# Shaping an antibody against a plant phosphatase

The starting design is an antibody Fv set against dual specificity protein phosphatase 1 from a flowering plant. Every structure and outcome described here is computed rather than measured.

Target: MEMDRDLTVRLSALWNVICLKKSFKEDRIPCQIEEGLFLGSVGAAHNKDQLKKLNITHILTIACSLPPADPNDFVCKVVCVLDTREADIKQHFDDCFNFIDEGRRSGGVLVHCFAGISRSVTITVAYLMKKLGMNLTQALEHVKSRRPQAAPNIGFMVQLKDFETALQASRVDEMQLSNV

Starting design: VH: QVQLLESGGKLVKPGGSLRLSCAASGFTFSKYEMIWIRQAPGKGLEWISYINGSGSTTIYADSLMGRFTISRDNAKNSLYLQMNSLRTEDTAVYYCARLPYYSSSSDYDEDSEMHWGQGTLVTVSS VL: DIVMTQSPLSLPVTPGEPASISCRSSQSFLHGDGEIEFEWYLQKPGQSPQLLIYLVSNRASGVPDRFSGSGSGTDFTLKISRVEAEDAGVYYCMQDQVFPITFGGGTKVEIK

A model of the two together, with the target as the first chain:
């Protein structure tokens, strides 16, 4: 058990280095989701020339093990969330939405995680649901049309479904209050 | 000891309905997410539905398109699958399964691993 | 949907010899600070599937040391260092990282 686990940890660390190098080489261009809203991997977050070309001024990092990408040149925010089924990403939605809105008013925002597949996608989908009124299916299909590898983990999908239900309940309450 | 026991599988005509049950014991049922999986005779495994611990959130495979409903009764430690508009291709062994719960808490070997029931056979035939 | 492709489909093995089963996913499980929700199961004739390996490489409770799992990205491997008669059955890989939850097509291990 101990020797097998040690070998597995070393192989996983090597794979992460290989994936990081591949991201910097092959996944370096932010995917535009909406005007001033971009999604990508750590490779996109470190592509300063592309970020400036796209008028991106803000970088939102959804990861525990990644430092701010370039805090001297960009307004950076790091939100620590693991890409695990048990991680509570929903608690961070409001803070992330505020930062995304700030970045879009300033020029543009990149929302990214390590791979640009799960955590950053979840935040972006939630944002589209809250701010553009999309349901979960519409928001996810919209993101996948721009970044086909988008795939939130099971736990994040459940949290997005819960968020959809909460948003629907809030809209009913607002309608009832406005009629009184 | 974790135990999951499915029941309710039987022969049903096409277009019919059937409710499967899964009795759970040996763990805190309401803590765990649950799924249904089926295996057609001589075929592989197919996930069909998911329900969270409280029962508030359900997710289904697209191929089922509203014909099946997953539910749970945490007071009775029971999971259910209501199957409507049954077709011959729904013939399968149906398994309930407990999804794992990986705590971020340090340092213990709780049995939080995935467990399967023994399955119950549903046959849809004229 | 993440398609899980197993190879070989059938694996006849002499007792005492090693065996290796491959599972390839259609999409990469890239991680810096998460877990890969990837499992191996053995289904013996007439039984439900039984967990062997969870989170790519961790042996489930009661699983002998001769079983090991490894992999990352799209390529995952189950190894049996010395096959025993009780290891016969159909082996499945599974991912429960994203919906829909998907399984490999199975690898039938037969004892020669």
């Amino acid at each position: 058990m101990e020797m097998d686990r040690d070998l597995t940890v070393r192989l996983s660390a090597l794979w992460n280095v290989i994936c990081l190098k591949k991201s910097f080489k092959e996944d370096r261009i932010p995917c535009q989701i909406e005007e001033g809203l971009f999604l990508g991997s750590v490779g996109a977050a470190h592509n300063k020339d592309q970020l400036k070309k796209l008028n991106i001024t803000h970088i939102l990092t959804i990861a525990c093990s990644l430092p701010p990408a370039d805090p001297n040149d960009f307004v950076c925010k790091v939100v620590c969330v693991l890409d695990t089924r048990e991680a509570d990403i929903k608690q961070h939605f409001d803070d992330c939405f505020n930062f995304i809105d700030e970045g879009r008013r300033s020029g543009g925002v990149l929302v990214h995680c390590f791979a640009g597949i799960s955590r950053s996608v979840t935040i972006t989908v939630a944002y589209l649901m809250k701010k553009l009124g999309m349901n979960l299916t519409q928001a996810l299909e919209h993101v996948k049309s721009r970044r086909p590898q988008a795939a939130p983990n099971i736990g994040f999908m459940v949290q997005l479904k819960d968020f959809e239900t909460a948003l629907q309940a809030s809209r009913v309450d607002e309608m009832q209050l406005s009629n009184v | 000891q974790v135990q999951l026991l499915e029941s309710g599988g039987k022969l049903v005509k096409p277009g019919g309905s059937l409710r499967l049950s899964c009795a759970a014991s040996g763990f805190t049922f309401s803590k765990y997410e649950m799924i249904w999986i089926r295996q057609a005779p001589g075929k592989g495994l197919e996930w069909i539905s998911y329900i969270n611990g409280s029962g508030s959130t359900t997710i289904y495979a697209d191929s089922l398109m509203g014909r099946f409903t997953i539910s749970r009764d945490n007071a009775k430690n029971s999971l259910y699958l209501q199957m409507n508009s049954l077709r011959t291709e729904d013939t399968a062994v149906y398994y309930c399964a407990r999804l794992p719960y990986y705590s971020s808490s340090s340092d213990y070997d709780e049995d939080s691993e995935m467990h399967w029931g023994q399955g119950t056979l549903v046959t849809v035939s004229s | 949907d993440i398609v899980m492709t197993q190879s070989p489909l059938s694996l006849p093995v002499t007792p005492g010899e090693p065996a290796s089963i491959s599972c390839r996913s259609s999409q990469s499980f890239l991680h810096g600070d998460g877990e890969i929700e990837f499992e191996w199961y053995l289904q013996k004739p007439g039984q439900s599937p039984q967990l062997l390996i969870y989170l790519v490489s961790n042996r489930a409770s009661g699983v002998p040391d001769r079983f090991s799992g490894s992999g990352s990205g799209t390529d995952f491997t189950l190894k049996i260092s010395r096959v025993e008669a009780e290891d016969a059955g159909v082996y499945y890989c599974m991912q429960d990282q994203v919906f829909p939850i998907t399984f490999g097509g199975g690898t039938k291990v037969e004892i020669k």

H: and L: mark the antibody's heavy and light chains, each numbered sequentially; unprefixed residues are the target's. CDR-L1 lies across the target's loops near Asp83 and reaches Arg119. CDR-H1 and CDR-H3 meet Arg85, while CDR-L3 and CDR-H2 cover a helical surface running from Ile154 to Asp162. Each step is compared with the current lead.

## The Arg119 site and the Arg85 loop

Step 1. If the binder carried L:Asp33 to Gly and L:Ile101 to Val, would it bind more strongly?

Prediction: No, it would weaken greatly. L:Asp33 in CDR-L1 forms a salt bridge with Arg119 and hydrogen-bonds to the Cys64 and Ser65 backbone, while L:Ile101 in CDR-L3 rests against Ile154. The variant cannot be placed reliably. Glycine has no side chain to make those bonds, a plausible cause, though valine may contribute.

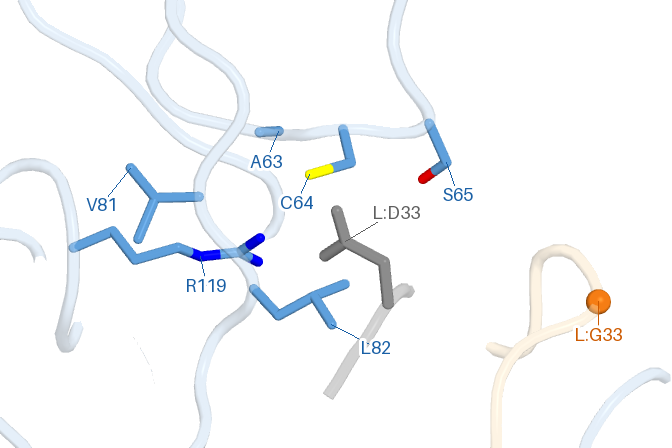
L:Asp33 to Gly, overlaid on the earlier pose near Cys64, Ser65 and Arg119, with the old side chain gray, the new orange and target residues blue. Each close-up shows one of several predicted models, with close polar atoms joined by dashes; the text follows the consensus of the predictions, so the two can differ.

Step 2. Does H:Pro100 to Arg push affinity up or down?

Prediction: Up, and this becomes the current lead. This CDR-H3 position keeps its backbone hydrogen bond to Arg85, but trades proline's packing for a positive charge beside another, which hardly explains the gain. Elsewhere, H:Ile59 now meets Lys161 and H:Tyr102 loses its backbone bond to Glu86.

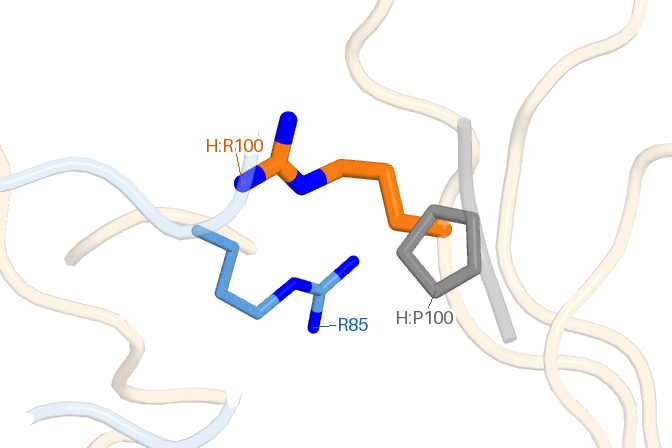
H:Pro100 to Arg beside Arg85.

## The helical surface and the neighboring Arg85 loop

Step 3. Do H:Ile59 to Leu and H:Leu99 to Phe affect binding?

Prediction: They seem to: binding weakens. Leucine in CDR-H2 meets Lys161 as isoleucine does. Phenylalanine in CDR-H3 presses against Arg85 and Ile154, which H:Leu99 only grazes, but Arg85 loses its salt bridge to H:Glu33 and its bond to the H:Arg100 backbone. The ring may crowd out polar partners.

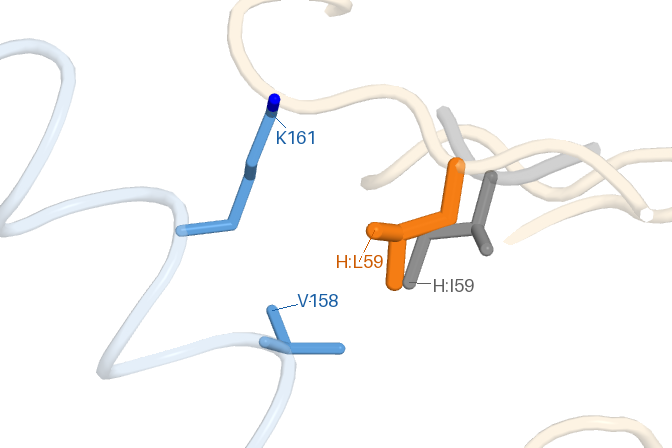
H:Ile59 to Leu near Val158 and Lys161.

Step 4. With H:Tyr50 to Val and H:Tyr102 to Asp, is the binder less sticky?

Prediction: Yes, far less sticky. Valine in CDR-H2 loses the tyrosine's contact with Val158. Aspartate in CDR-H3 still touches Glu86 and adds a backbone hydrogen bond, but puts acid beside acid. The H:Glu33 salt bridge also goes. Lost packing and repulsion could both matter.

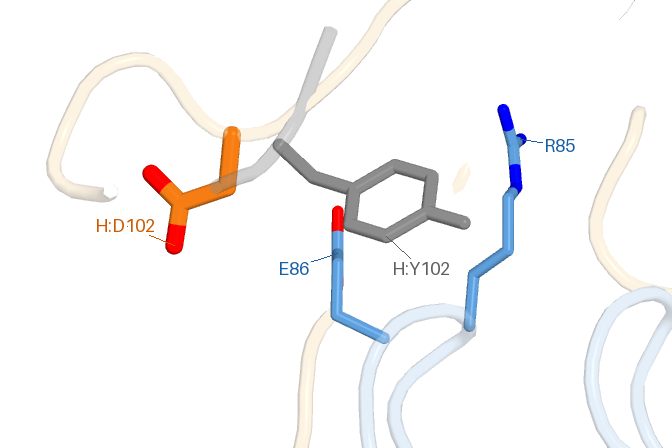
H:Tyr102 to Asp near Arg85 and Glu86.

Step 5. Do H:Tyr50 to Arg and L:Phe99 to Met sacrifice binding strength?

Prediction: Yes, a great deal. No dependable pose emerges. In the current lead, H:Tyr50 covers Val158 and L:Phe99 in CDR-L3 covers Ile154 and Met157. Swapping these rings for flexible chains, one charged, probably suits this nonpolar patch poorly.

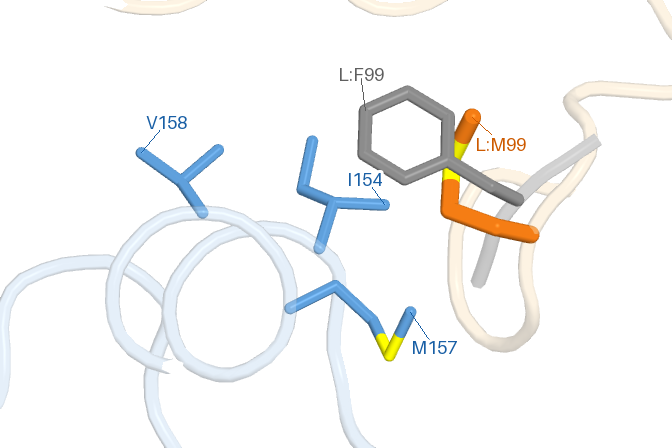
L:Phe99 to Met, overlaid on the earlier pose near Ile154, Met157 and Val158.

Step 6. Are H:Tyr102 to Trp and L:Phe29 to Leu bad news for binding?

Prediction: No, the news is neutral, and the current lead stays. Tryptophan lies against Glu86 as tyrosine does, suggesting either ring serves. Neither residue at L:29 in CDR-L1 holds a steady target contact.

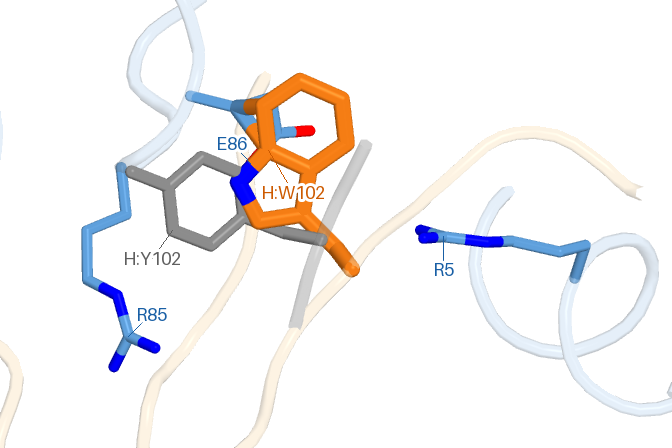
H:Tyr102 to Trp near Arg5, Arg85 and Glu86.

Step 7. Would L:Phe99 to Met alone strengthen binding?

Prediction: No, it would weaken instead. Methionine keeps Ile154 but loses Met157, suggesting that the broad ring spans this patch better. The setback is smaller than in step 5, so H:Tyr50 to Arg probably added harm there.

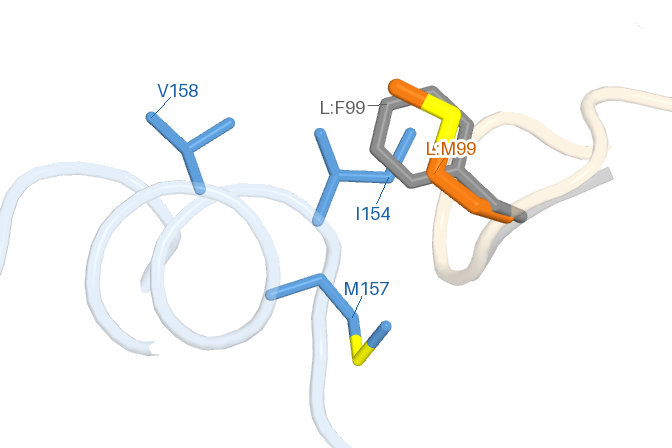
L:Phe99 to Met near Ile154, Met157 and Val158.

Step 8. Which way do H:Arg100 to Leu and L:Phe99 to Leu move affinity?

Prediction: Down. H:Leu100 keeps the backbone bond to Arg85 and removes the like-charge pairing. L:Leu99, like methionine, touches Ile154 but misses Met157. That recurring gap is a likely cause, though losing the arginine may also count.

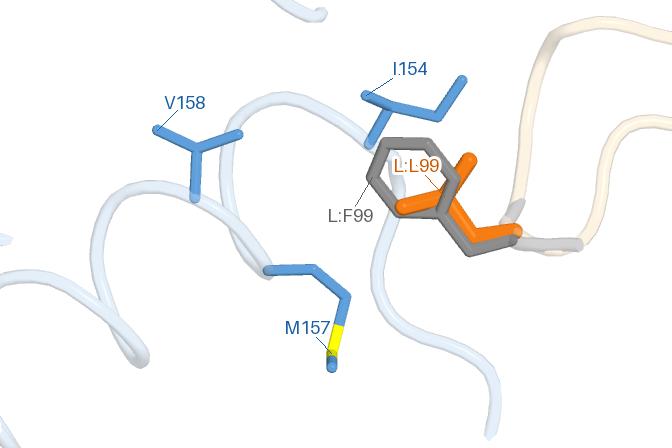
L:Phe99 to Leu near Ile154, Met157 and Val158.

Step 9. Do H:Glu33 to His and H:Leu99 to Trp change how well the binder holds?

Prediction: Apparently so: binding weakens. Histidine in CDR-H1 gives up the Arg85 salt bridge and finds no steady replacement. Tryptophan adds packing against Arg85 and Ile154, while H:Thr57 slips off Val158. As in step 3, bulk seems a poor exchange for that charge pairing.

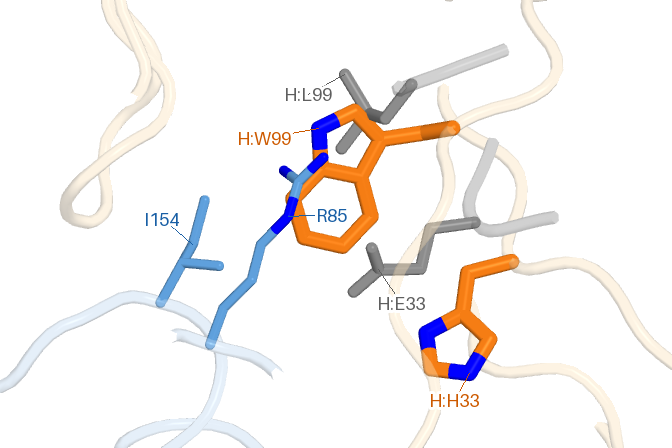
H:Leu99 to Trp and H:Glu33 to His near Arg85 and Ile154.

## The light-chain loops and their heavy-chain neighbors

Step 10. Do L:Leu30 to Phe and L:Asp33 to Ser make the binder less sticky?

Prediction: No, about equally sticky, so neither is kept. Phenylalanine in CDR-L1 retains Cys19 and trades Trp15 for Ala115. Serine loses the Leu82 contact and replaces the Arg119 salt bridge with a hydrogen bond. A polar partner, which glycine's missing side chain cannot supply, may be enough here.

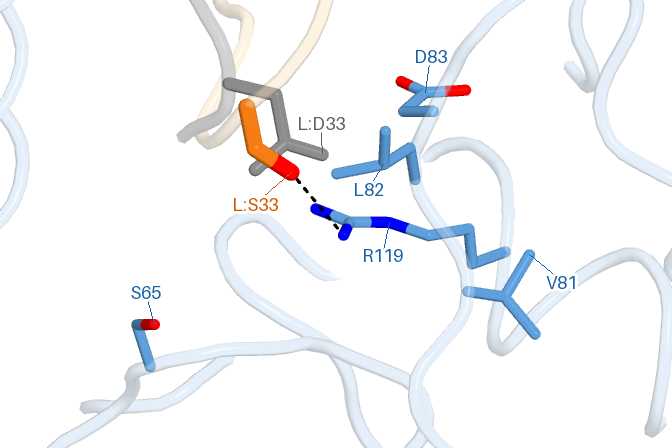
L:Asp33 to Ser near Ser65, Leu82 and Arg119.

Step 11. Is strength sacrificed by H:Arg100 to Gln and L:Gln97 to Ser?

Prediction: Yes, it is. Both positions keep their backbone hydrogen bonds, H:100 to Arg85 and L:97 in CDR-L3 to Ile154. H:Ile59 leaves Lys161, but that also happens in neutral steps 6 and 10, so the contacts offer no clear explanation.

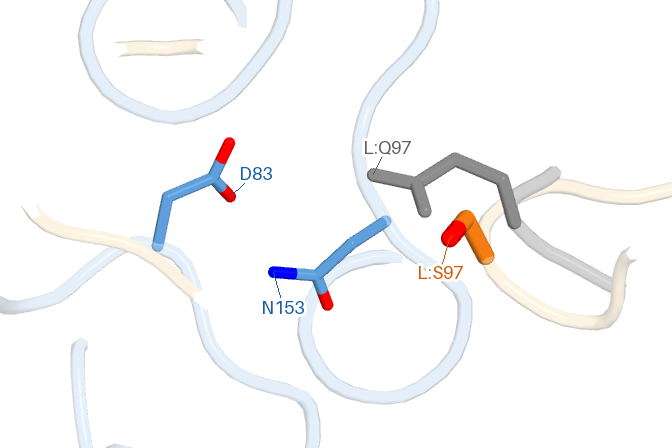
L:Gln97 to Ser near Asp83 and Asn153.

Step 12. Are L:Ser28 to Thr and L:Asp96 to Gln bad news for binding?

Prediction: No, it's neutral news, and the current lead stands. L:Ser28 in CDR-L1 only brushes Ile117, and threonine makes no lasting contact. Glutamine in CDR-L3 gives up aspartate's salt bridge to Arg85, so that bridge appears dispensable.

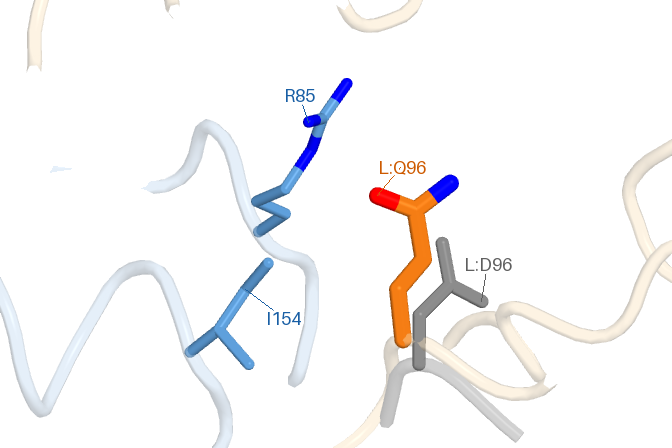
L:Asp96 to Gln near Arg85 and Ile154.

## CDR-H2 and the Lys161 helix

Step 13. If the binder carried H:Thr58 to Ser and H:Ile59 to Trp, would binding get stronger?

Prediction: Yes, and both edits enter the current lead. Serine loses threonine's faint touch on Lys161. Tryptophan keeps isoleucine's Lys161 contact and extends to Leu136 and Met157, while H:Tyr50 gains Ile154. The large ring covering more nonpolar surface is the likely reason, though neither edit is tested alone.

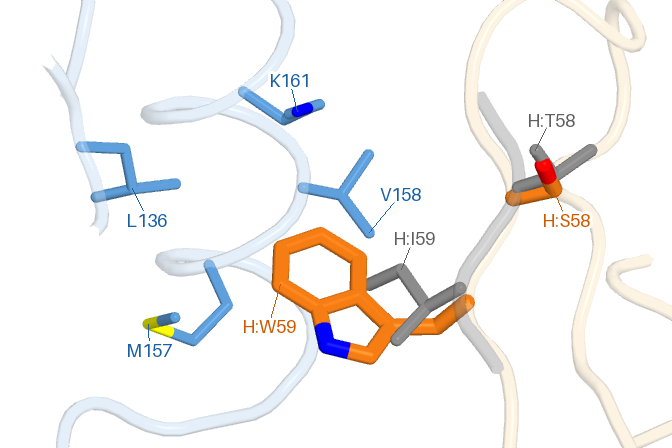
H:Ile59 to Trp and H:Thr58 to Ser near Leu136, Met157, Val158 and Lys161.

## From the Asp83 loop to Trp15

Step 14. Do H:Arg100 to Phe and L:Gly34 to Arg push affinity up or down?

Prediction: Sharply down. Phenylalanine keeps the backbone bond to Arg85. Where glycine in CDR-L1 skims Asp83 and Thr84, arginine forms a salt bridge with Asp83 and bonds to the Ala151 backbone. Yet neighboring L:Asp33 loses Cys64 and Leu82. The long side chain may displace the loop, though the heavy-chain edit could share the blame.

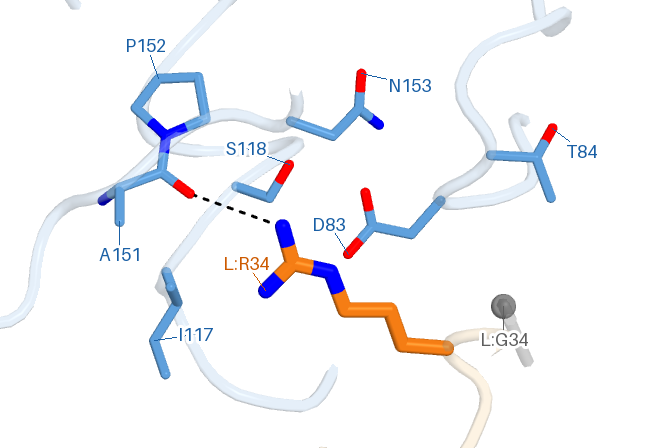
L:Gly34 to Arg near Asp83, Thr84 and Ala151.

Step 15. Do L:Phe29 to Leu and L:Asp96 to Ser affect binding?

Prediction: They seem to: binding improves, and both join the current lead. Leucine loses a glancing contact with Trp15, and serine drops the Arg85 salt bridge. New packing appears elsewhere: H:Glu33 on Arg85, L:Gln27 on Gln149 and L:Leu30 on Ile18. Smaller side chains may let the loops settle. L:Leu29 also appears in neutral step 6, which hints at serine or the combination without proving either.

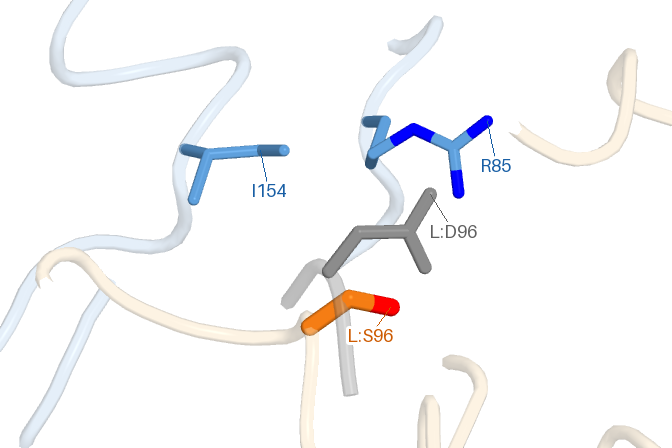
L:Asp96 to Ser near Arg85 and Ile154.

Step 16. With L:His31 to Gln and L:Val98 to Ile, does the binder become less sticky?

Prediction: Yes, less sticky. Histidine in CDR-L1 hydrogen-bonds to Asp83 and nestles against Ile117 and Ser118; glutamine retains only the backbone bond to Arg119. Isoleucine in CDR-L3 meets Ala151 just as valine does, so the loss of histidine's flat, polar ring is the likelier cause.

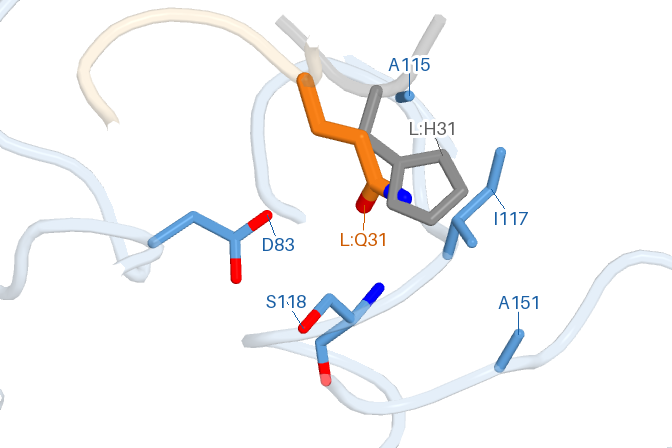
L:His31 to Gln near Asp83, Ile117 and Ser118.

Step 17. Do H:Tyr101 to His and L:Val56 to Ile sacrifice strength?

Prediction: No, strength is about preserved, and neither is kept. Histidine in CDR-H3 loses only a marginal contact with Arg85. Isoleucine in CDR-L2 rests on Trp15 as valine does, its extra carbon apparently adding little.

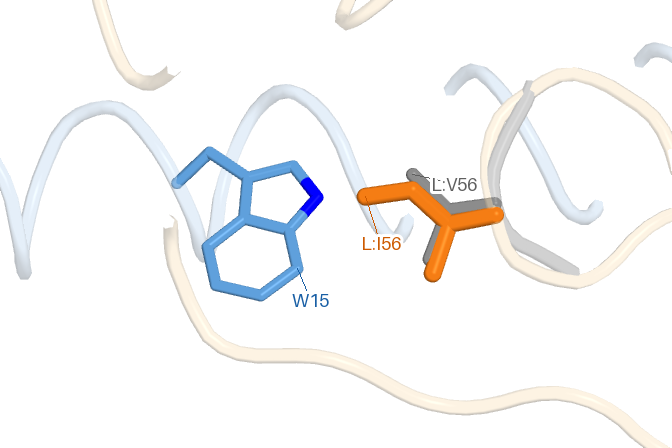
L:Val56 to Ile beside Trp15.

## What the target wants

The best design comes from step 15 and is predicted to bind far better than the start. It carries H:Pro100 to Arg, H:Thr58 to Ser, H:Ile59 to Trp, L:Phe29 to Leu and L:Asp96 to Ser.

Final design: VH: QVQLLESGGKLVKPGGSLRLSCAASGFTFSKYEMIWIRQAPGKGLEWISYINGSGSTSWYADSLMGRFTISRDNAKNSLYLQMNSLRTEDTAVYYCARLRYYSSSSDYDEDSEMHWGQGTLVTVSS VL: DIVMTQSPLSLPVTPGEPASISCRSSQSLLHGDGEIEFEWYLQKPGQSPQLLIYLVSNRASGVPDRFSGSGSGTDFTLKISRVEAEDAGVYYCMQSQVFPITFGGGTKVEIK

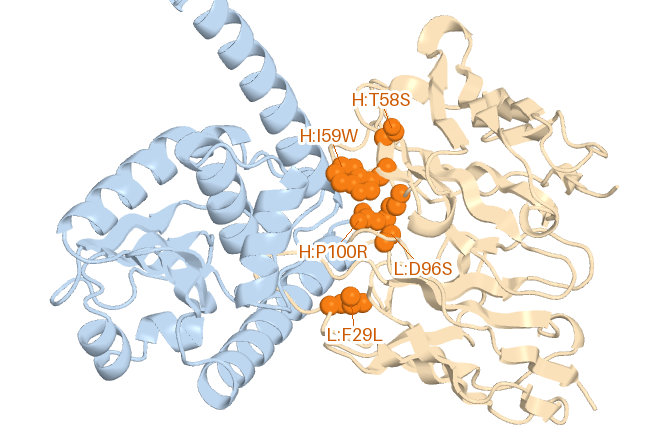
The whole final complex, with the target pale blue, the binder pale orange and side chains that differ from the start as orange spheres.

The predictions favor aromatic cover over Leu136, Ile154, Met157 and Val158, supplied by H:Tyr50, H:Trp59 and L:Phe99. Around Arg85 they favor acidic H:Glu33, modest H:Leu99, small L:Ser96 and, for unclear reasons, H:Arg100. Beside Glu86, tyrosine or tryptophan serves at H:102.

In CDR-L1 they favor histidine at L:31 against Asp83, a small polar partner for Arg119 at L:33 and glycine at L:34. Nonpolar L:Leu30 and L:Val56 suit the Trp15 helix.

The clearest thing to avoid is replacing the L:Phe99 ring with an aliphatic chain. Paired edits also caution against removing the H:Tyr50 ring, adding bulk at H:99 or L:34, stripping the L:33 side chain and placing an acid beside Glu86 at H:102. In these predictions, a new contact is often a poor trade when it disturbs the bonds around it.